The target is an SCP2 domain-containing protein from unclassified Marinomonas.

Target sequence, possibly a single domain of the protein: MSNSKQVFDSMVERFDAEEADDMEAVFQFELDDADDYHIAINEGACTLAEGEHDDATVTLSMDLETLKDIMSGELDGMAAFMQGKIKADGDIMLATKLNQIFPQ

Starting nanobody, numbered sequentially along the chain: QVQLQESGGGLVQAGGSLRLSCAASGHTFNILAAGWFRQAPGKEREFVGAIGVSDGRLSYADSVKDRFTISRDNAKNTVYLEMNNLKPEDTAVYYCAALKDQYDSYGKPGFKVYWGQGTQVTVSS

Modelled complex:
């Protein structure tokens, strides 16, 4: 079992359904050094799955350490973008909402 | 285009303080975050700290978070870096940076980081 699954499980456990109530999105996570996962969000519910989704709304690329630092609150998401630690493709404005949807 | 102008750099003794300013001009709409990076001779540019424009959320590098403070004056489109208890290892060119939401040449929305020209901070022992 890869270390990334535990991080994603923790993210899903903290999912804020009210912040995501009107959202329909698929967040694809592409990790340089770990297995990829995607999180599908529909009307206040989320589903985590390993691998690539056919219809990702936004794809976020980073290494596992960056993901851990963001989810632990050690690294701010916007600061990570400014440092080039995260790359985003697709509907990138959805990426600005990750801290609201998966709070720490 | 947005333009960033740093000021306030100079020579200071160890233990001293400086305040850097970064004024944004031109197309200042849709700035999402602003902050500071620094680059010492022979080293890569490193993150110092940032402030979110809408939420005021602060982020700092571990090496500076007890000594440096970032603030923003929304009315003047200016971000500040207050540096206290300065150490020789803080010697670097300090760059202002702004994260901006804008469309690329294909009409696709994207994030872009804009940089100032830098201001030298030298901390003598």
């Amino acid at each position: 079992m890869s270390n990334s699954k535990q991080v994603f499980d923790s993210m899903v456990e903290r999912f804020d359904a009210e912040e995501a109530d009107d959202m329909e999105a698929v967040f694809q996570f592409e990790l340089d050094d770990a297995d990829d996962y995607h999180i599908a969000i529909n009307e206040g519910a989320c589903t985590l799955a390993e691998g690539e989704h056919d219809d990702a709304t936004v794809t976020l690329s980073m290494d596992l350490e960056t993901l851990k630092d963001i989810m632990s609150g050690e690294l701010d998401g916007m600061a990570a973008f400014m440092q080039g630690k995260i790359k985003a493709d697709g509907d990138i404005m959805l990426a600005t909402k990750l801290n609201q949807i998966f709070p720490q | 285009q947005v333009q960033l102008q740093e000021s306030g750099g100079g020579l200071v003794q160890a233990g001293g303080s400086l305040r850097l300013s970064c004024a944004a001009s031109g197309h200042t709409f849709n700035i999402l975050a602003a902050g500071w990076f620094r680059q010492a001779p022979g080293k890569e540019r490193e993150f110092v700290g940032a402030i979110g424009v809408s939420d005021g959320r602060l982020s700092y590098a571990d090496s500076v978070k007890d000594r440096f403070t970032i603030s923003r004056d929304n009315a003047k489109n200016t971000v500040y870096l207050e540096m206290n208890n300065l150490k020789p290892e803080d010697t670097a060119v300090y760059y202002c940076a702004a994260l901006k939401d804008q469309y690329d040449s294909y009409g696709k929305p994207g994030f872009k980081v804009y940089w100032g020209q830098g201001t030298q901070v030298t901390v003598s022992s």

Every structure and binding effect described here is computed rather than measured.

The binder's S59, in CDR2, only grazes the target's D76 and A79. So if I introduce S59→Q, does predicted binding go down?

No, it goes up, and this candidate becomes the incumbent. Q59 hydrogen-bonds to the backbone of target E74 and D76 and rests against L75 and A79, although binder F47 loses touch with A79. The longer side chain probably brings its amide within reach of a target loop that serine can hardly engage.

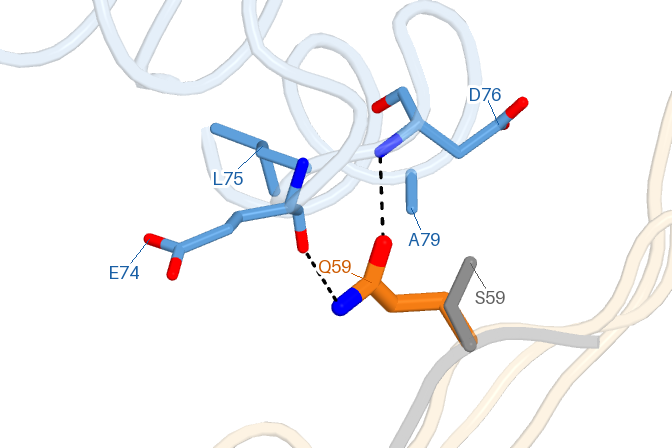
S59→Q beside target E74, L75, D76 and A79, with the old side chain gray, the new one orange and target residues blue. In every panel, a dashed line is a polar contact in that particular model; some don't hold up in repeat predictions, and the text doesn't count them.

In CDR3, binder K108 forms a salt bridge with D89 on a target strand. I'd welcome your opinion: does K108→R push predicted affinity up or down?

Neither direction, it seems, so the incumbent stays. R108 keeps the positive charge but finds no lasting partner, which suggests that the bridge contributes little.

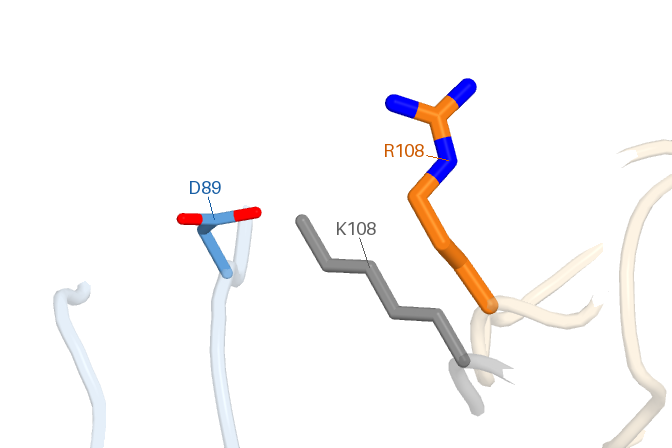
K108→R near target D89.

Is K108→Y, which replaces that same bridging lysine with an uncharged ring, a predicted improvement over the incumbent?

No, it's on par, and K108 remains. Y108 also makes no stable contact with the target. Even the charge appears dispensable, perhaps because water competes with salt bridges at protein surfaces.

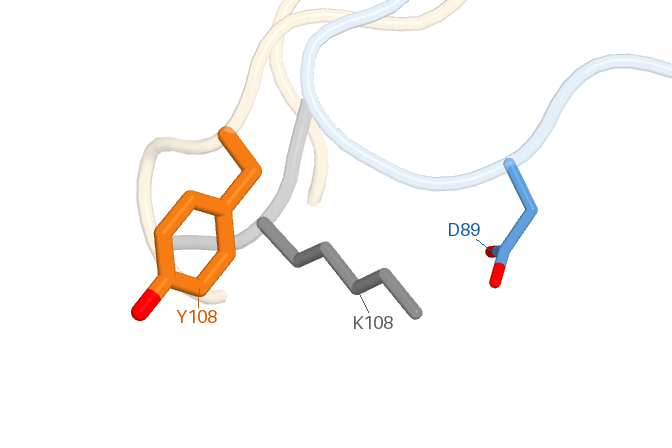
K108→Y near target D89.

Binder L99, in CDR3, nestles against the target's helical M78, F81 and M82. If I introduce L99→F, does modelled binding go down?

Yes, it drops steeply, and the candidate is discarded. No reliable bound arrangement emerges, so its contacts are unknown. Phenylalanine is hydrophobic too, but its broad, rigid ring may not fit where leucine does.

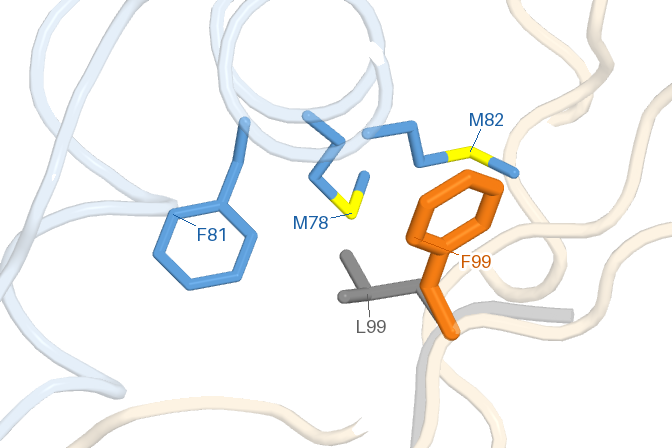
L99→F laid onto the earlier design's pose, with target M78, F81 and M82.

Binder G35, in CDR1, just brushes target M82. Would you expect G35→H to push computed affinity up or down?

Down, by a wide margin, so G35 stays. The candidate cannot be placed on the target with confidence. Glycine has no side chain, and a histidine ring plausibly fills space that M82 needs.

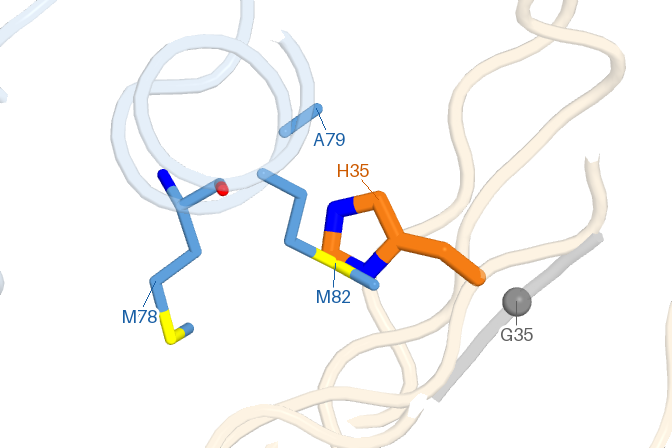
G35→H laid onto the earlier design's pose, with target M78, A79 and M82.

The ring of binder F111, in CDR3, lies against target F81, I92 and T96. Is the F111→P candidate predicted to improve on the incumbent?

No, it's about level and is not adopted. P111 keeps F81 and I92 and trades T96 for A88, while the binder's K108 loses its bridge to D89. A compact nonpolar ring apparently covers this patch adequately, so aromaticity may not be essential.

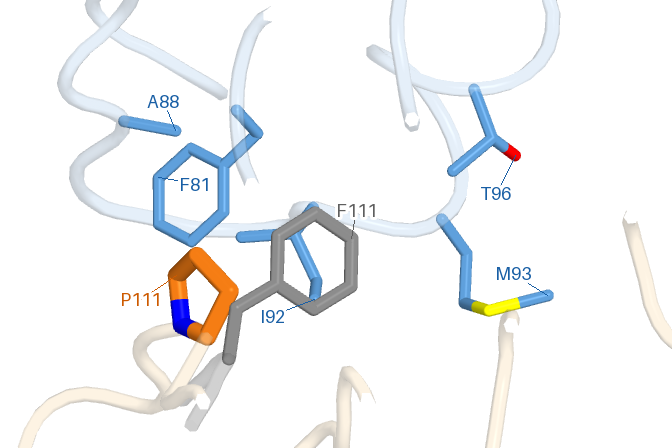
F111→P among target F81, A88, I92, M93 and T96.

Binder A34, in CDR1, makes only glancing contact with target M82. If I introduce A34→G, does predicted binding fall?

No, it holds steady, and the incumbent is retained. G34 is just as marginal against M82, and a new contact between binder P109 and target I92 brings no evident benefit. The alanine's methyl group seems to matter little.

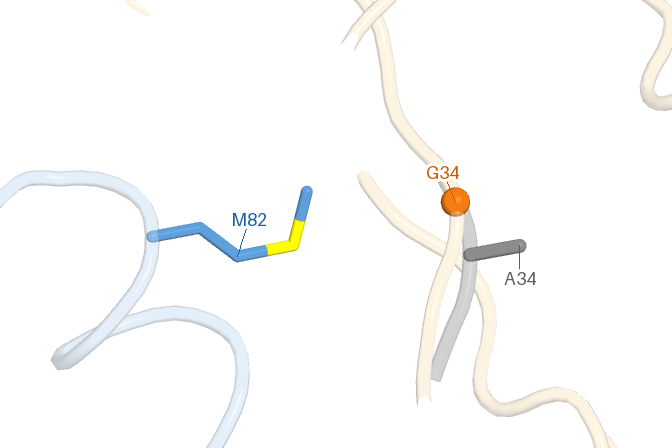
A34→G near target M82.

Back at the binder glycine that skims target M82, which way do you think G35→N moves modelled affinity?

Sharply down, so it is rejected. Again no trustworthy complex is predicted. Asparagine is smaller than histidine yet fails as well, suggesting very little room here, though both could also suffer from placing polar groups beside a methionine.

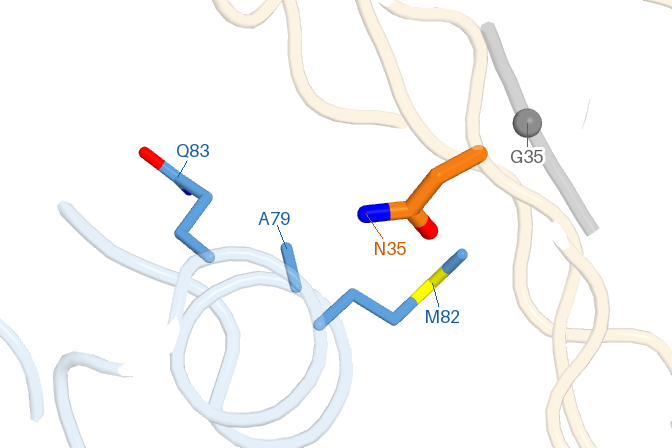
G35→N laid onto the earlier design's pose, with target A79, M82 and Q83.

Binder S105, in CDR3, has no consistent contact with the target. Does S105→L improve on the incumbent's predicted binding?

No, the two are comparable, and S105 stays. L105 does not engage the target either; elsewhere, binder P109 meets target I92 and the bridge from binder K108 to D89 disappears. Added hydrophobicity probably achieves little without a surface to cover.

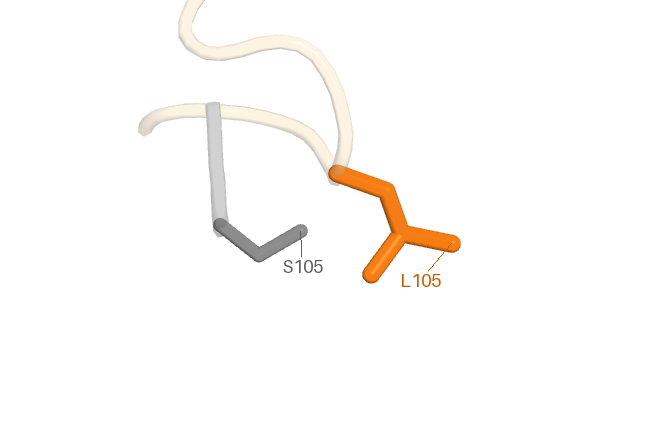
S105→L, with the old binder laid onto the new pose and no target residue close enough to draw.

Binder G110, also in CDR3, sits at the very edge of target I92. So if I introduce G110→I, does computed binding go down?

No, it rises, making this the new incumbent. I110 itself still only grazes I92, but binder F47 regains target A79 and binder P109 settles against I92. That P109 contact also appears in candidates that gain nothing, so the contacts do not clearly explain the result. Isoleucine may restrict a flexible loop to a useful shape.

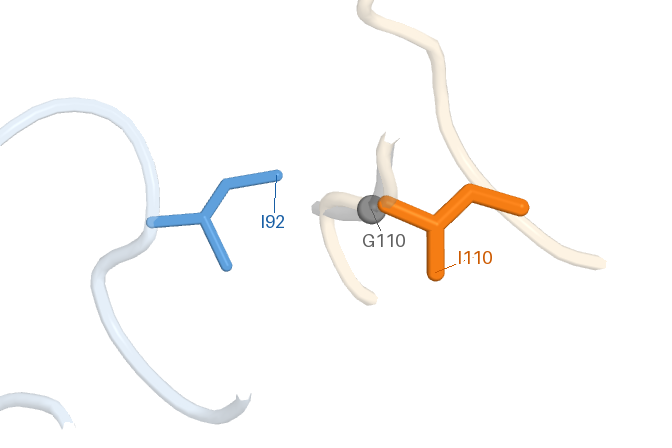
G110→I beside target I92.

Consider again the binder leucine that meets target M78, F81 and M82. In your view, does L99→P raise or lower predicted affinity?

It lowers it greatly, and L99 is kept. No dependable binding pose is found. Proline has less reach and constrains the backbone; since phenylalanine also fails, the site seems to require leucine's shape as well as its hydrophobicity.

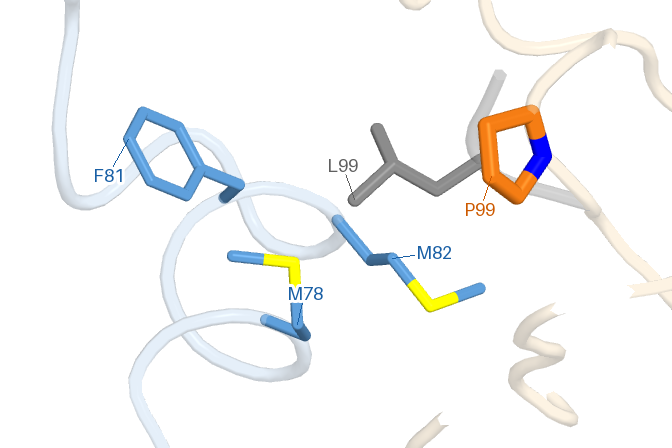
L99→P laid onto the earlier design's pose, with target M78, F81 and M82.

Binder D101, in CDR3, rests against M93 on a target helix. Is D101→Y a predicted improvement over the incumbent?

Yes, an improvement, and it is carried forward. Y101 keeps M93 and also reaches target I92. An aromatic ring likely suits these nonpolar side chains better than a carboxylate, which prefers to stay in water.

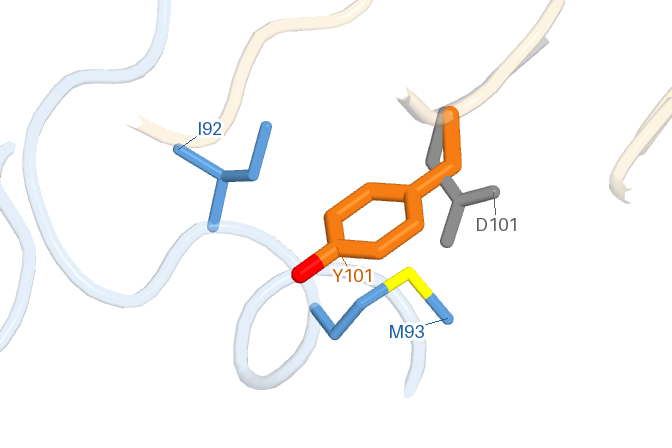
D101→Y beside target I92 and M93.

In the incumbent, binder F111 now touches target F81, I92 and M93. If I introduce F111→D, does modelled binding go down?

Yes, it drops heavily, and the substitution is discarded. D111 retains only I92; binder P109 loses I92, while binder Y101 picks up target D91. Proline's earlier showing suggests that the trouble lies more in bringing a charge to a hydrophobic patch than in shrinking the side chain.

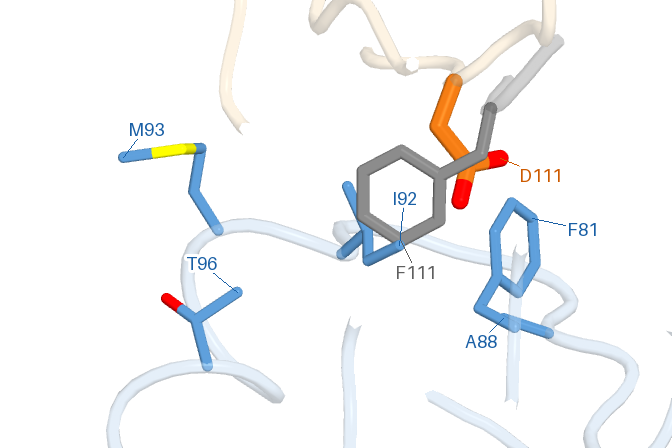
F111→D among target F81, A88, I92, M93 and T96.

Binder A33, in CDR1, sits against target M78. I'd welcome your opinion on whether A33→I pushes predicted affinity up or down.

Down, so the alanine stays. I33 touches target A79 and M82 as well as M78, but the broader contact does not help. Its branched side chain may crowd a helix that already fits closely.

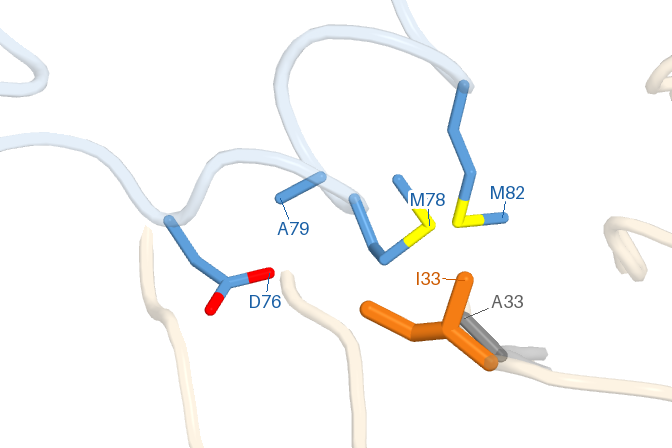
A33→I near target D76, M78, A79 and M82.

Is F111→Y, which adds a hydroxyl to the binder ring lying against target F81, I92 and M93, expected to improve on the incumbent?

No, it's a step backward and is not kept. Y111 touches F81, A88 and I92 and hydrogen-bonds to the I92 backbone, but loses M93, while binder A33 parts from target M78. Accommodating the hydroxyl may shift the fit, consistent with a site that prefers wholly nonpolar side chains.

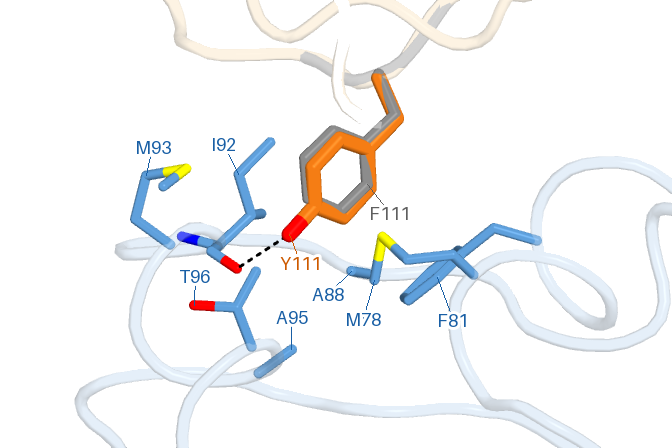
F111→Y among target M78, F81, A88, I92, M93, A95 and T96.

Binder Q59 hydrogen-bonds to the backbone of target E74 and D76 and leans on L75 and A79. If I introduce Q59→Y, does predicted binding go down?

Yes, it falls a long way, and the incumbent stands. Y59 touches and hydrogen-bonds to D76 but gives up E74, L75 and A79. Binder R57 also loses its salt bridge to D76, and binder V113 gaining target M82 does not compensate. Where serine seems too short, tyrosine is probably too bulky and rigid to follow the loop.

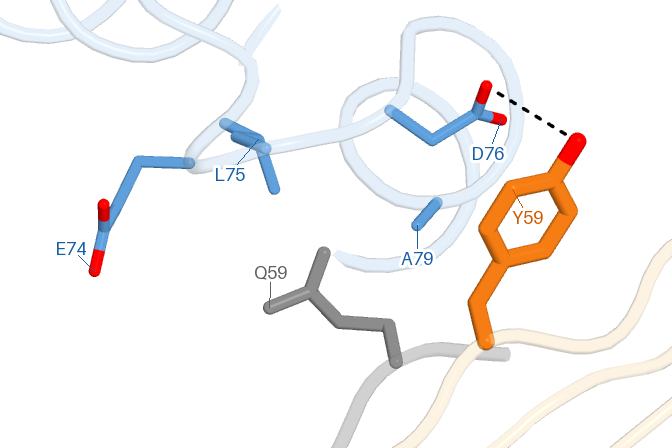
Q59→Y beside target E74, L75, D76 and A79.

The best design overall is S59→Q + G110→I + D101→Y, predicted to bind far better than the starting nanobody, with a confidently modelled interface.

Its sequence is: QVQLQESGGGLVQAGGSLRLSCAASGHTFNILAAGWFRQAPGKEREFVGAIGVSDGRLQYADSVKDRFTISRDNAKNTVYLEMNNLKPEDTAVYYCAALKYQYDSYGKPIFKVYWGQGTQVTVSS

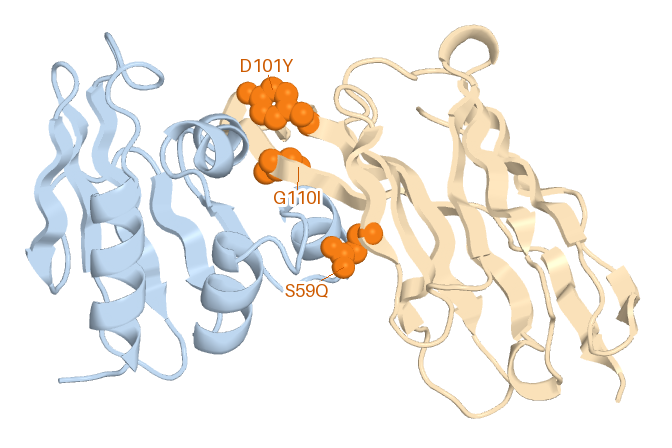
The whole final complex, with the target pale blue, the binder pale orange and the side chains that differ from the start as orange spheres.

The predictions favor a binder that fits closely over the target's hydrophobic helices. Around target M78, F81 and M82, they favor leucine at binder position 99, alanine at 33 and glycine at 35. Binder L32, F37 and F47 also meet this region, though none is varied. Over target I92 and M93, they favor a nonpolar residue at 111, tyrosine at 101 and isoleucine at 110, the last perhaps for loop shape. At the target's E74–D76 loop, they favor glutamine at 59 to hydrogen-bond with the backbone, alongside the salt bridge from binder R57 to D76.

The substitutions tried at binder positions 34, 105 and 108 make little predicted difference. What the predictions advise against is extra bulk at 33 or 35, phenylalanine or proline at 99, a charge or hydroxyl at 111, and tyrosine at 59.